The target is an archaeal protein containing a DUF3227 domain. The site considered here consists of β-strands and adjoining loop residues, with charged and nonpolar side chains lying close together.

Target sequence: MGENKILIRTVIEILGSPKEHVEETMKLVINRAKENFKLLSEKTYKSEEVQGMWSTFAELEISFKDMEQLIIFCFEFMPSSIEVIEPVSFNLKCTDISNTLNDLLAKLHRYDMVVKNLTAENVILKRKQNQ

The binder is a 118-residue nanobody that initially has no reliably predicted placement on the target.

Starting sequence: EVQLQASGGGLVQPGGSLRLSCAASGINLHYTIMSWYRQAPGKQREVVATIYASGITDYQDSVEGRFTISRDMAKNTVYLQMNSLKPEDTAVYFCNAKDIRDDGVQYWGQGTQVTVSS

Computed backbone of the complex, before any changes:
């Protein structure tokens, strides 16, 4: 019978410097999204600057075949926001909820490890600069 | 119609704390860069703290570690928690919104006075 498709609106923000790098990065991100997911629409906004940091936004509408694909998108693209347009509700198995949460926790632990390692490296580099 | 209403200023002793609020209407924080600016007498207005749509924050060097910008998306409100206040923090504080969907048009709230003195 018919598949339950998930339609979302999402915002991706790229921050950085200089302006040209940020804008090129957004183009690459949107192209990667087009290659891996069904984009129904895209809109890129003018880059804005505050104190030397540039911000550019893209607003995407994407159709996913299931929740698993939506979760893959979120982990790979790290959007700043997600709005589920359709469907109004889901039925999920408890094991699917557990698996999703465990995948999220694994990702968070990896980022925490990276942050700790980079912090330690930064301390070492600053000591070398001061010597 | 976009309206930003800043509040929470006052008189405080050095080392004290204040929390400023900026209630926003007519804008969507998911598409908005929000900042706090301040202007001391005889000086130019300067950016103090910024929160981007993603939730990433940035601070002026002189306030980093003492001030925290945050937001409540449900209340459409941005905050500035100011700790360890110094006399040089005395200024009128303004909230600012850059609306990305409106070609970066800036909106300003009315100022709220912060005075740090013994």
């Amino acid at each position: 019978m018919g598949e339950n498709k998930i339609l979302i609106r999402t915002v991706i923000e790229i921050l950085g410097s200089p302006k040209e790098h940020v804008e090129e990065t957004m183009k690459l991100v949107i192209n990667r999204a087009k290659e891996n997911f069904k984009l129904l629409s895209e809109k890129t906004y003018k880059s804005e600057e505050v104190q030397g940091m540039w911000s550019t936004f893209a607003e995407l509408e994407i159709s996913f075949k299931d929740m698993e694909q939506l979760i893959i998108f979120c982990f790979e693209f790290m959007p700043s926001s997600i709005e589920v347009i359709e469907p109004v509700s889901f039925n999920l198995k408890c094991t699917d909820i557990s698996n999703t949460l465990n995948d999220l926790l694994a990702k968070l632990h990896r980022y925490d490890m990276v942050v700790k390692n980079l912090t330690a490296e930064n301390v070492i580099l600053k000591r070398k600069q001061n010597q | 119609e976009v309206q930003l209403q800043a509040s929470g200023g006052g008189l405080v002793q050095p080392g004290g704390s204040l929390r400023l609020s900026c209630a926003a209407s007519g804008i969507n924080l998911h598409y908005t860069i929000m900042s706090w600016y301040r202007q001391a007498p005889g000086k130019q207005r300067e950016v103090v703290a910024t929160i981007y749509a993603s939730g990433i924050t940035d601070y002026q060097d002189s306030v980093e570690g003492r001030f925290t910008i945050s937001r409540d998306m449900a209340k459409n409100t941005v905050y500035l928690q100011m700790n360890s206040l110094k006399p040089e923090d005395t200024a009128v504080y303004f909230c600012n919104a850059k609306d990305i969907r409106d070609d970066g048009v800036q909106y300003w709230g009315q100022g709220t006075q912060v005075t740090v003195s013994s």

All structures and binding effects are computed estimates that await experimental testing. Numbering runs sequentially along each chain, without an antibody scheme. Changes are always in the binder, and each mutant is compared with the parent sequence, the best design up to that point.

## Position 52

Carrying Y to S at position 52, the binder is predicted to attach less firmly. Neither version of this CDR2 residue has dependable contacts to explain the difference. Tyrosine stays.

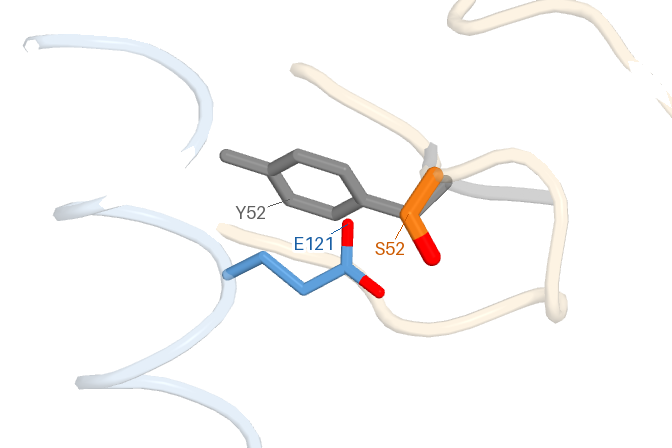
Y to S at position 52 near target E121, with the parent overlaid on the mutant's pose (old side chain gray, new orange, target residues blue). Dashes in these pictures mark polar contacts in a single prediction; the text counts only contacts that most of the models share.

## Positions 100 and 105

With I to R at position 100 and V to A at position 105, the mutant is expected to be a stronger binder than the parent sequence. A defined complex emerges. In CDR3, R100 forms a salt bridge with target E13, lies against target E48 and F57, and hydrogen-bonds to the target's K46 backbone and S55 backbone and side chain.

Arginine's long stem and charged tip seem well suited to this mixed surface. Binder A105 makes no lasting contact, though its contribution cannot be separated. Both changes are kept.

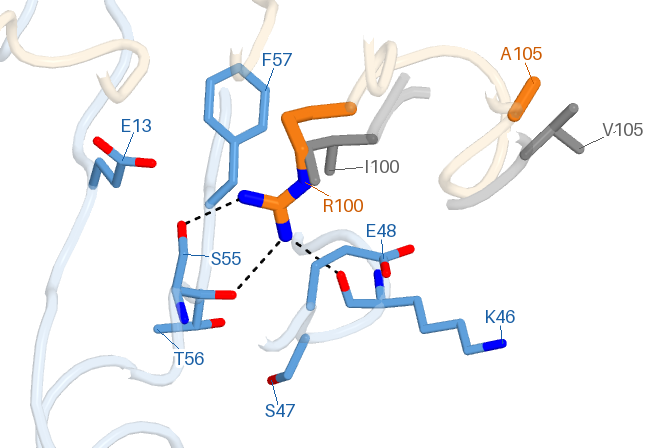
I to R at position 100 and V to A at position 105, with target E13, K46, E48, S55 and F57.

## Position 104

Here G to Q at position 104 sharply lowers predicted binding. The CDR3 glycine only grazes target E48, yet with glutamine the binder has no settled placement. The loop may need glycine's small size or backbone freedom, and glycine is retained.

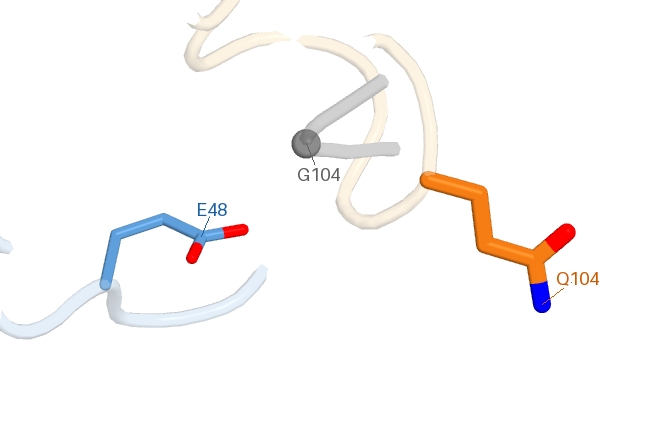
G to Q at position 104, overlaid on the parent's pose beside target E48.

## Positions 52 and 100

The mutant with Y to S at position 52 and R to L at position 100 is predicted to perform far worse than the parent sequence. Binder Y52 ordinarily rests against target E13, L15, V50 and S55. Serine offers much less surface, while leucine cannot reproduce arginine's salt bridge or side-chain hydrogen bonds. Either loss could explain why the complex becomes ill-defined. Neither change is kept.

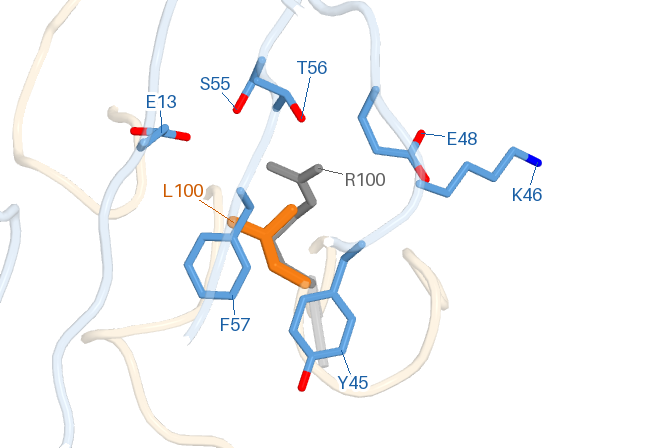
R to L at position 100, overlaid on the parent's pose with target E13, K46, S55 and F57.

## Positions 33 and 50

Following I to T at position 33 and T to D at position 50, the modelled complex shows greatly impaired binding. In the parent sequence, I33 in CDR1 and T50 in CDR2 both touch target V50, and T50 hydrogen-bonds to target Q51. The mutant has no reliable orientation, perhaps because added polarity and charge sit poorly around a valine. It is set aside.

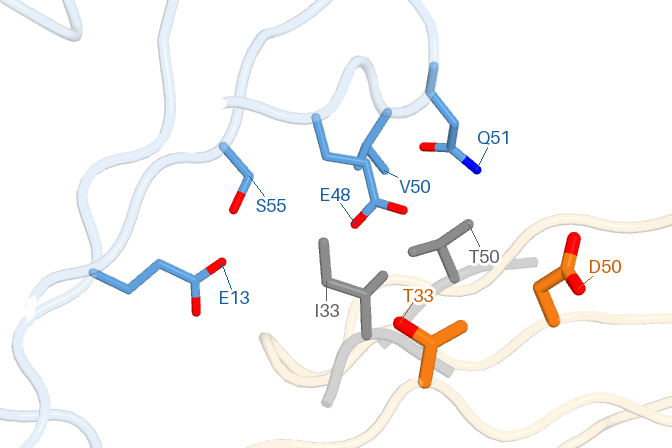
I to T at position 33 and T to D at position 50, with target E48, V50 and Q51.

## Position 31

Carrying Y to L at position 31, the binder is expected to attach much less firmly. This CDR1 tyrosine covers target V11, F57 and E59 and hydrogen-bonds to the glutamate. Leucine has neither ring nor hydroxyl, which may be why the binder's placement becomes uncertain. Tyrosine remains.

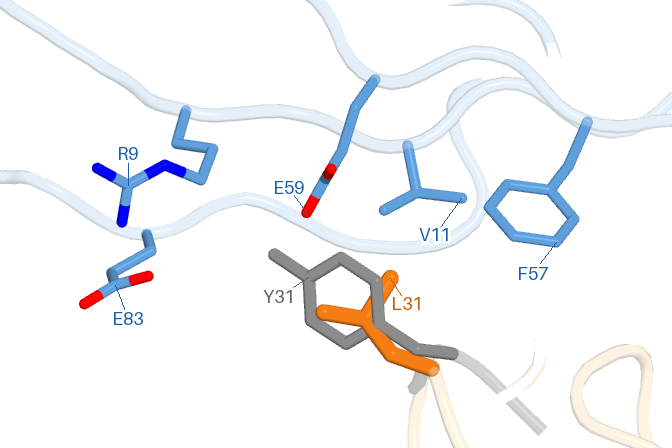
Y to L at position 31, with target V11, F57 and E59.

## Positions 31 and 54

With Y to W at position 31 and S to Y at position 54, the mutant is predicted to be a far weaker binder. In the parent's CDR2, S54 hydrogen-bonds to target E13 through both backbone and side chain. Both replacements add bulk and may crowd the contacts with target E13 and E59, but no clear complex is available to show this. Both are dropped.

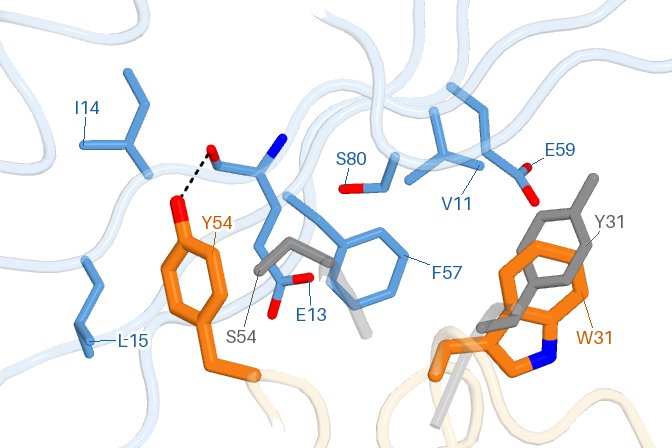
Y to W at position 31 and S to Y at position 54, with target V11, E13, F57 and E59.

## The ring at position 52

Here Y to F at position 52 greatly raises predicted binding. The ring gives up a hydrogen bond to the backbone of target V50, but still meets target E13, L15, V50 and S55, and now M53 too. Elsewhere, the backbone of binder G104 gains a hydrogen bond to target E48, while binder T50 loses one to target Q51.

A buried hydroxyl must repay the cost of shedding water, and this one perhaps does not. Phenylalanine enters the parent sequence.

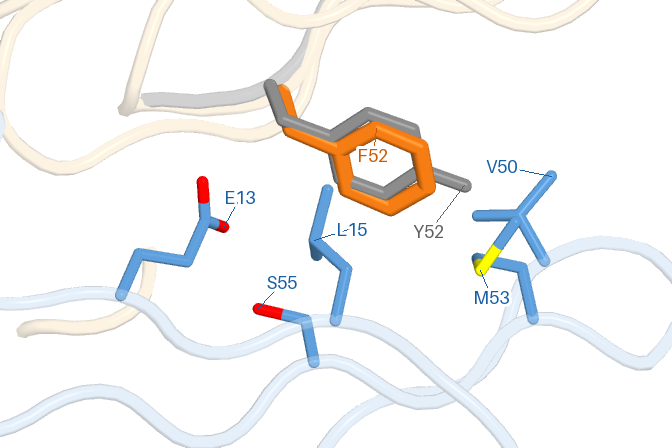
Y to F at position 52, with target E13, L15, V50, M53 and S55.

## Position 54

The mutant with S to T at position 54 is computed to perform worse than the parent sequence. Threonine preserves the hydrogen bonds to target E13 and also touches target S80, so the contacts do not explain the decline. Serine stays.

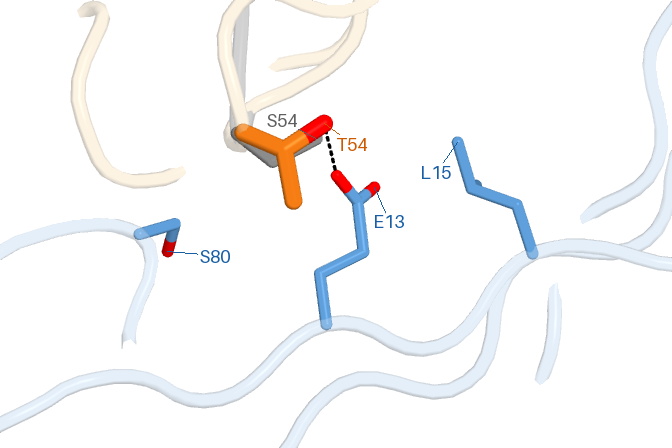
S to T at position 54, with target E13, L15 and S80.

## Positions 54 and 101

Following S to G at position 54 and R to Y at position 101, predicted binding is severely impaired. Glycine removes the hydroxyl that engages target E13. In CDR3, R101 lies against target Y45 and forms a salt bridge with target E59, despite the nearby positive charge of target R9. Tyrosine cannot supply that bridge. Either loss may account for the mutant's unresolved placement, and neither change is adopted.

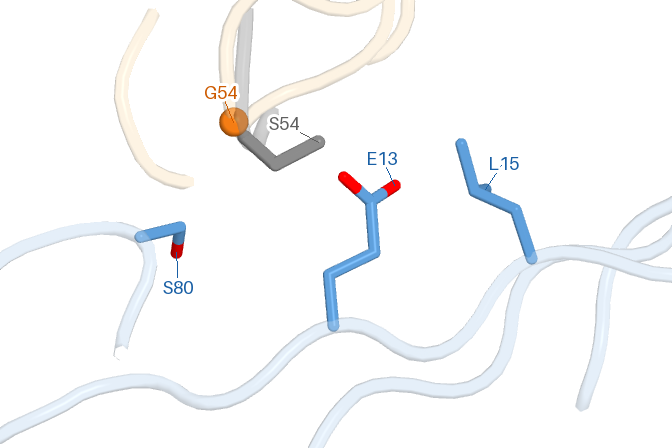
S to G at position 54, with target E13, L15 and S80.

## Positions 28 and 58

Carrying N to D at position 28 and D to L at position 58, the binder is predicted to attach more firmly. Position 28 in CDR1 has no persistent target contact in either form. In CDR2, leucine reaches target Q51 and M53, where aspartate has no stable partner.

Binder I33 and T50 regain their respective contacts with target V50 and Q51, and binder R100 shifts its packing from target S55 to Y45. The hydrogen bond from binder G104 to target E48 disappears. Wider nonpolar contact plausibly helps, although leucine is not tested alone. Both changes carry forward.

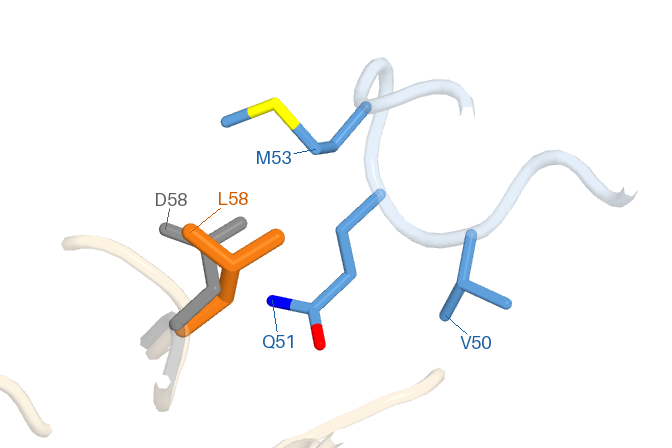
D to L at position 58, with target V50, Q51 and M53.

## Position 56

With I to F at position 56, the binder is expected to be about as strong as the parent sequence. This CDR2 side chain keeps its contact with target L15 and extends to target M53, apparently without net benefit. Isoleucine is retained.

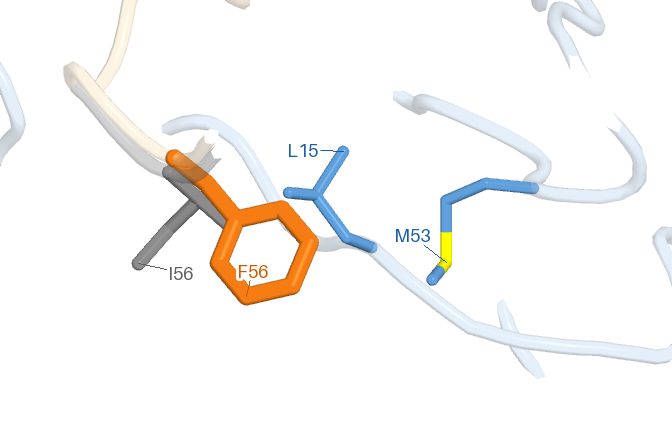
I to F at position 56, with target L15 and M53.

## Positions 56 and 102

Here I to F at position 56 and D to R at position 102 keep predicted binding roughly steady. Phenylalanine again spans target L15 and M53. Neither residue at position 102 in CDR3 consistently meets the target, which may explain why the charge reversal is tolerated. The parent sequence stands.

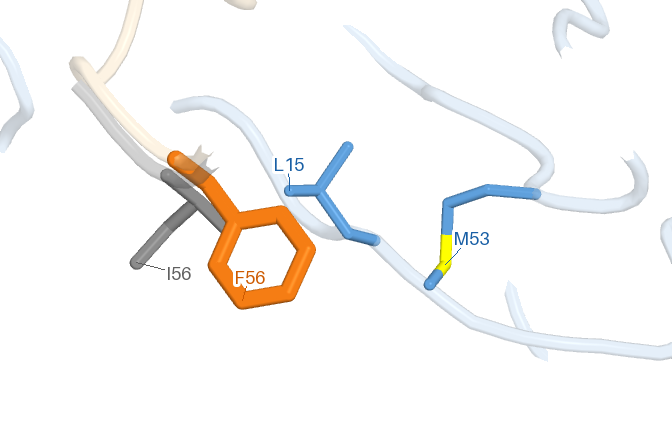
I to F at position 56 in the double mutant, with target L15 and M53.

## Positions 52 and 58

The mutant with F to K at position 52 and L to V at position 58 is predicted to perform far worse. Lysine would bring a charge to where the ring meets target L15 and M53, and valine has less reach toward target Q51 and M53. Either could disrupt this patch, although the mutant's geometry is uncertain. Both changes are discarded.

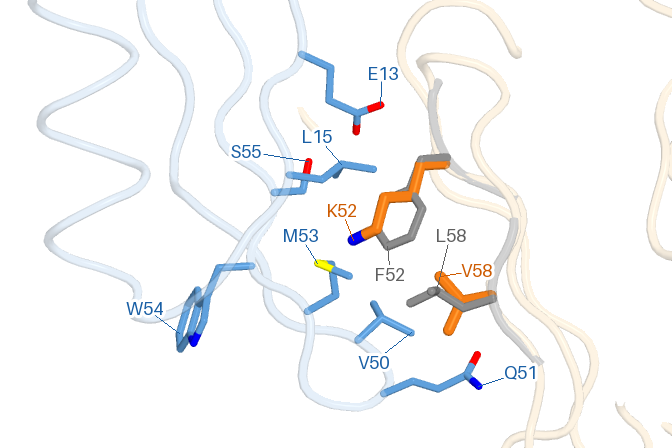
F to K at position 52 and L to V at position 58, overlaid on the parent's pose with target E13, L15, Q51 and M53.

## Positions 31 and 101

Following Y to F at position 31 and R to K at position 101, the modelled complex shows impaired binding. Phenylalanine keeps the ring contacts but loses the hydrogen bond to target E59. Lysine still touches target Y45 and pairs with E59. Binder I33 and R100 lose contact with target E48 and Y45, respectively. The missing hydroxyl may matter, but the two effects cannot be separated. Neither change is kept.

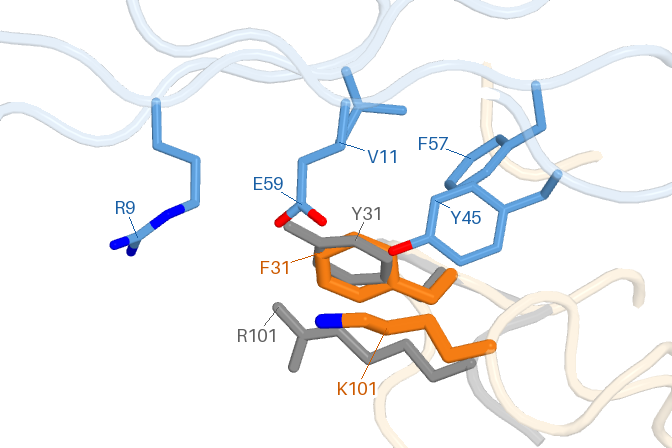
Y to F at position 31 and R to K at position 101, with target V11, Y45, F57 and E59.

## Positions 53 and 104

Carrying A to V at position 53 and G to L at position 104, the binder is expected to attach less firmly. In CDR2, valine retains alanine's contact with target F57 and backbone hydrogen bond to target E13, and now also leans against that glutamate. Leucine finds no steady partner.

Binder D103 gains contact with target K46, but CDR1 loosens: H30 leaves target S81, I33 leaves target E48, and Y31 loses its hydrogen bond to target E59. The extra bulk may shift how the loops sit. The parent sequence is unchanged.

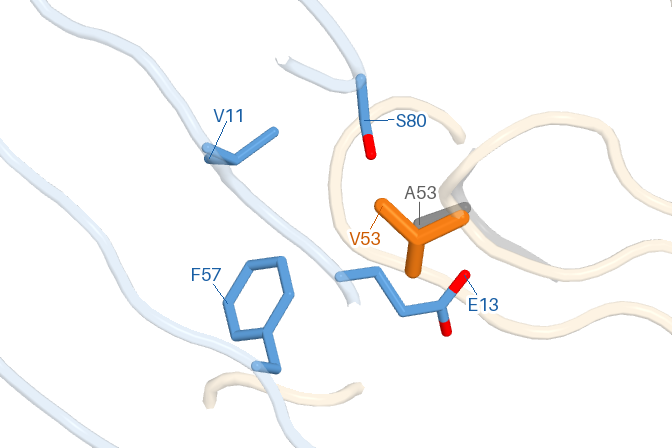
A to V at position 53, with target V11, E13, F57 and S80.

## The resulting design

The best design combines N to D at position 28, Y to F at position 52, D to L at position 58, I to R at position 100 and V to A at position 105. It is predicted to bind far better than the starting sequence, with moderate confidence in the modelled interface.

Final sequence: EVQLQASGGGLVQPGGSLRLSCAASGIDLHYTIMSWYRQAPGKQREVVATIFASGITLYQDSVEGRFTISRDMAKNTVYLQMNSLKPEDTAVYFCNAKDRRDDGAQYWGQGTQVTVSS

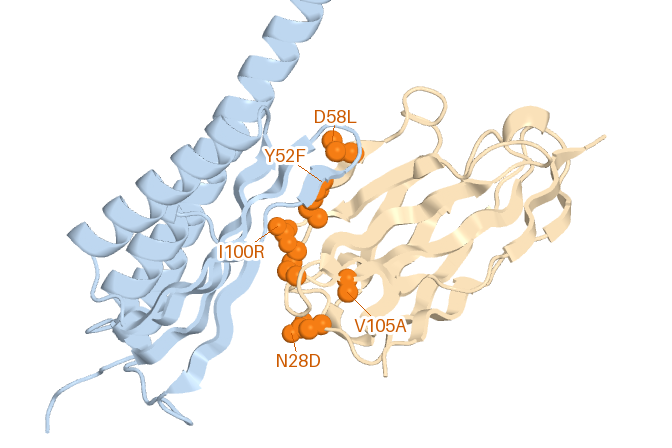
The final complex, with the target pale blue, the binder pale orange and side chains that differ from the start as orange spheres.

## What the target favors

The predictions favor a binder that satisfies two target glutamates. Target E13 pairs with arginine at binder position 100 and hydrogen-bonds with the small residues at 53 and 54. Target E59 pairs with arginine at binder position 101 and hydrogen-bonds with tyrosine at 31, whose ring covers target V11 and F57.

Around target L15, V50 and M53, they favor largely nonpolar binder side chains: phenylalanine at 52 and leucine at 58, supported by I33, T50 and I56. A larger residue at 56 brings no evident gain.

The predictions argue against losing the ring at 31, or replacing serine at 54 or glycine at 104. Less directly, since the evidence comes from paired changes, they also discourage charge at 50 or 52, added polarity at 33, extra bulk at 53 and loss of positive charge at 100 or 101.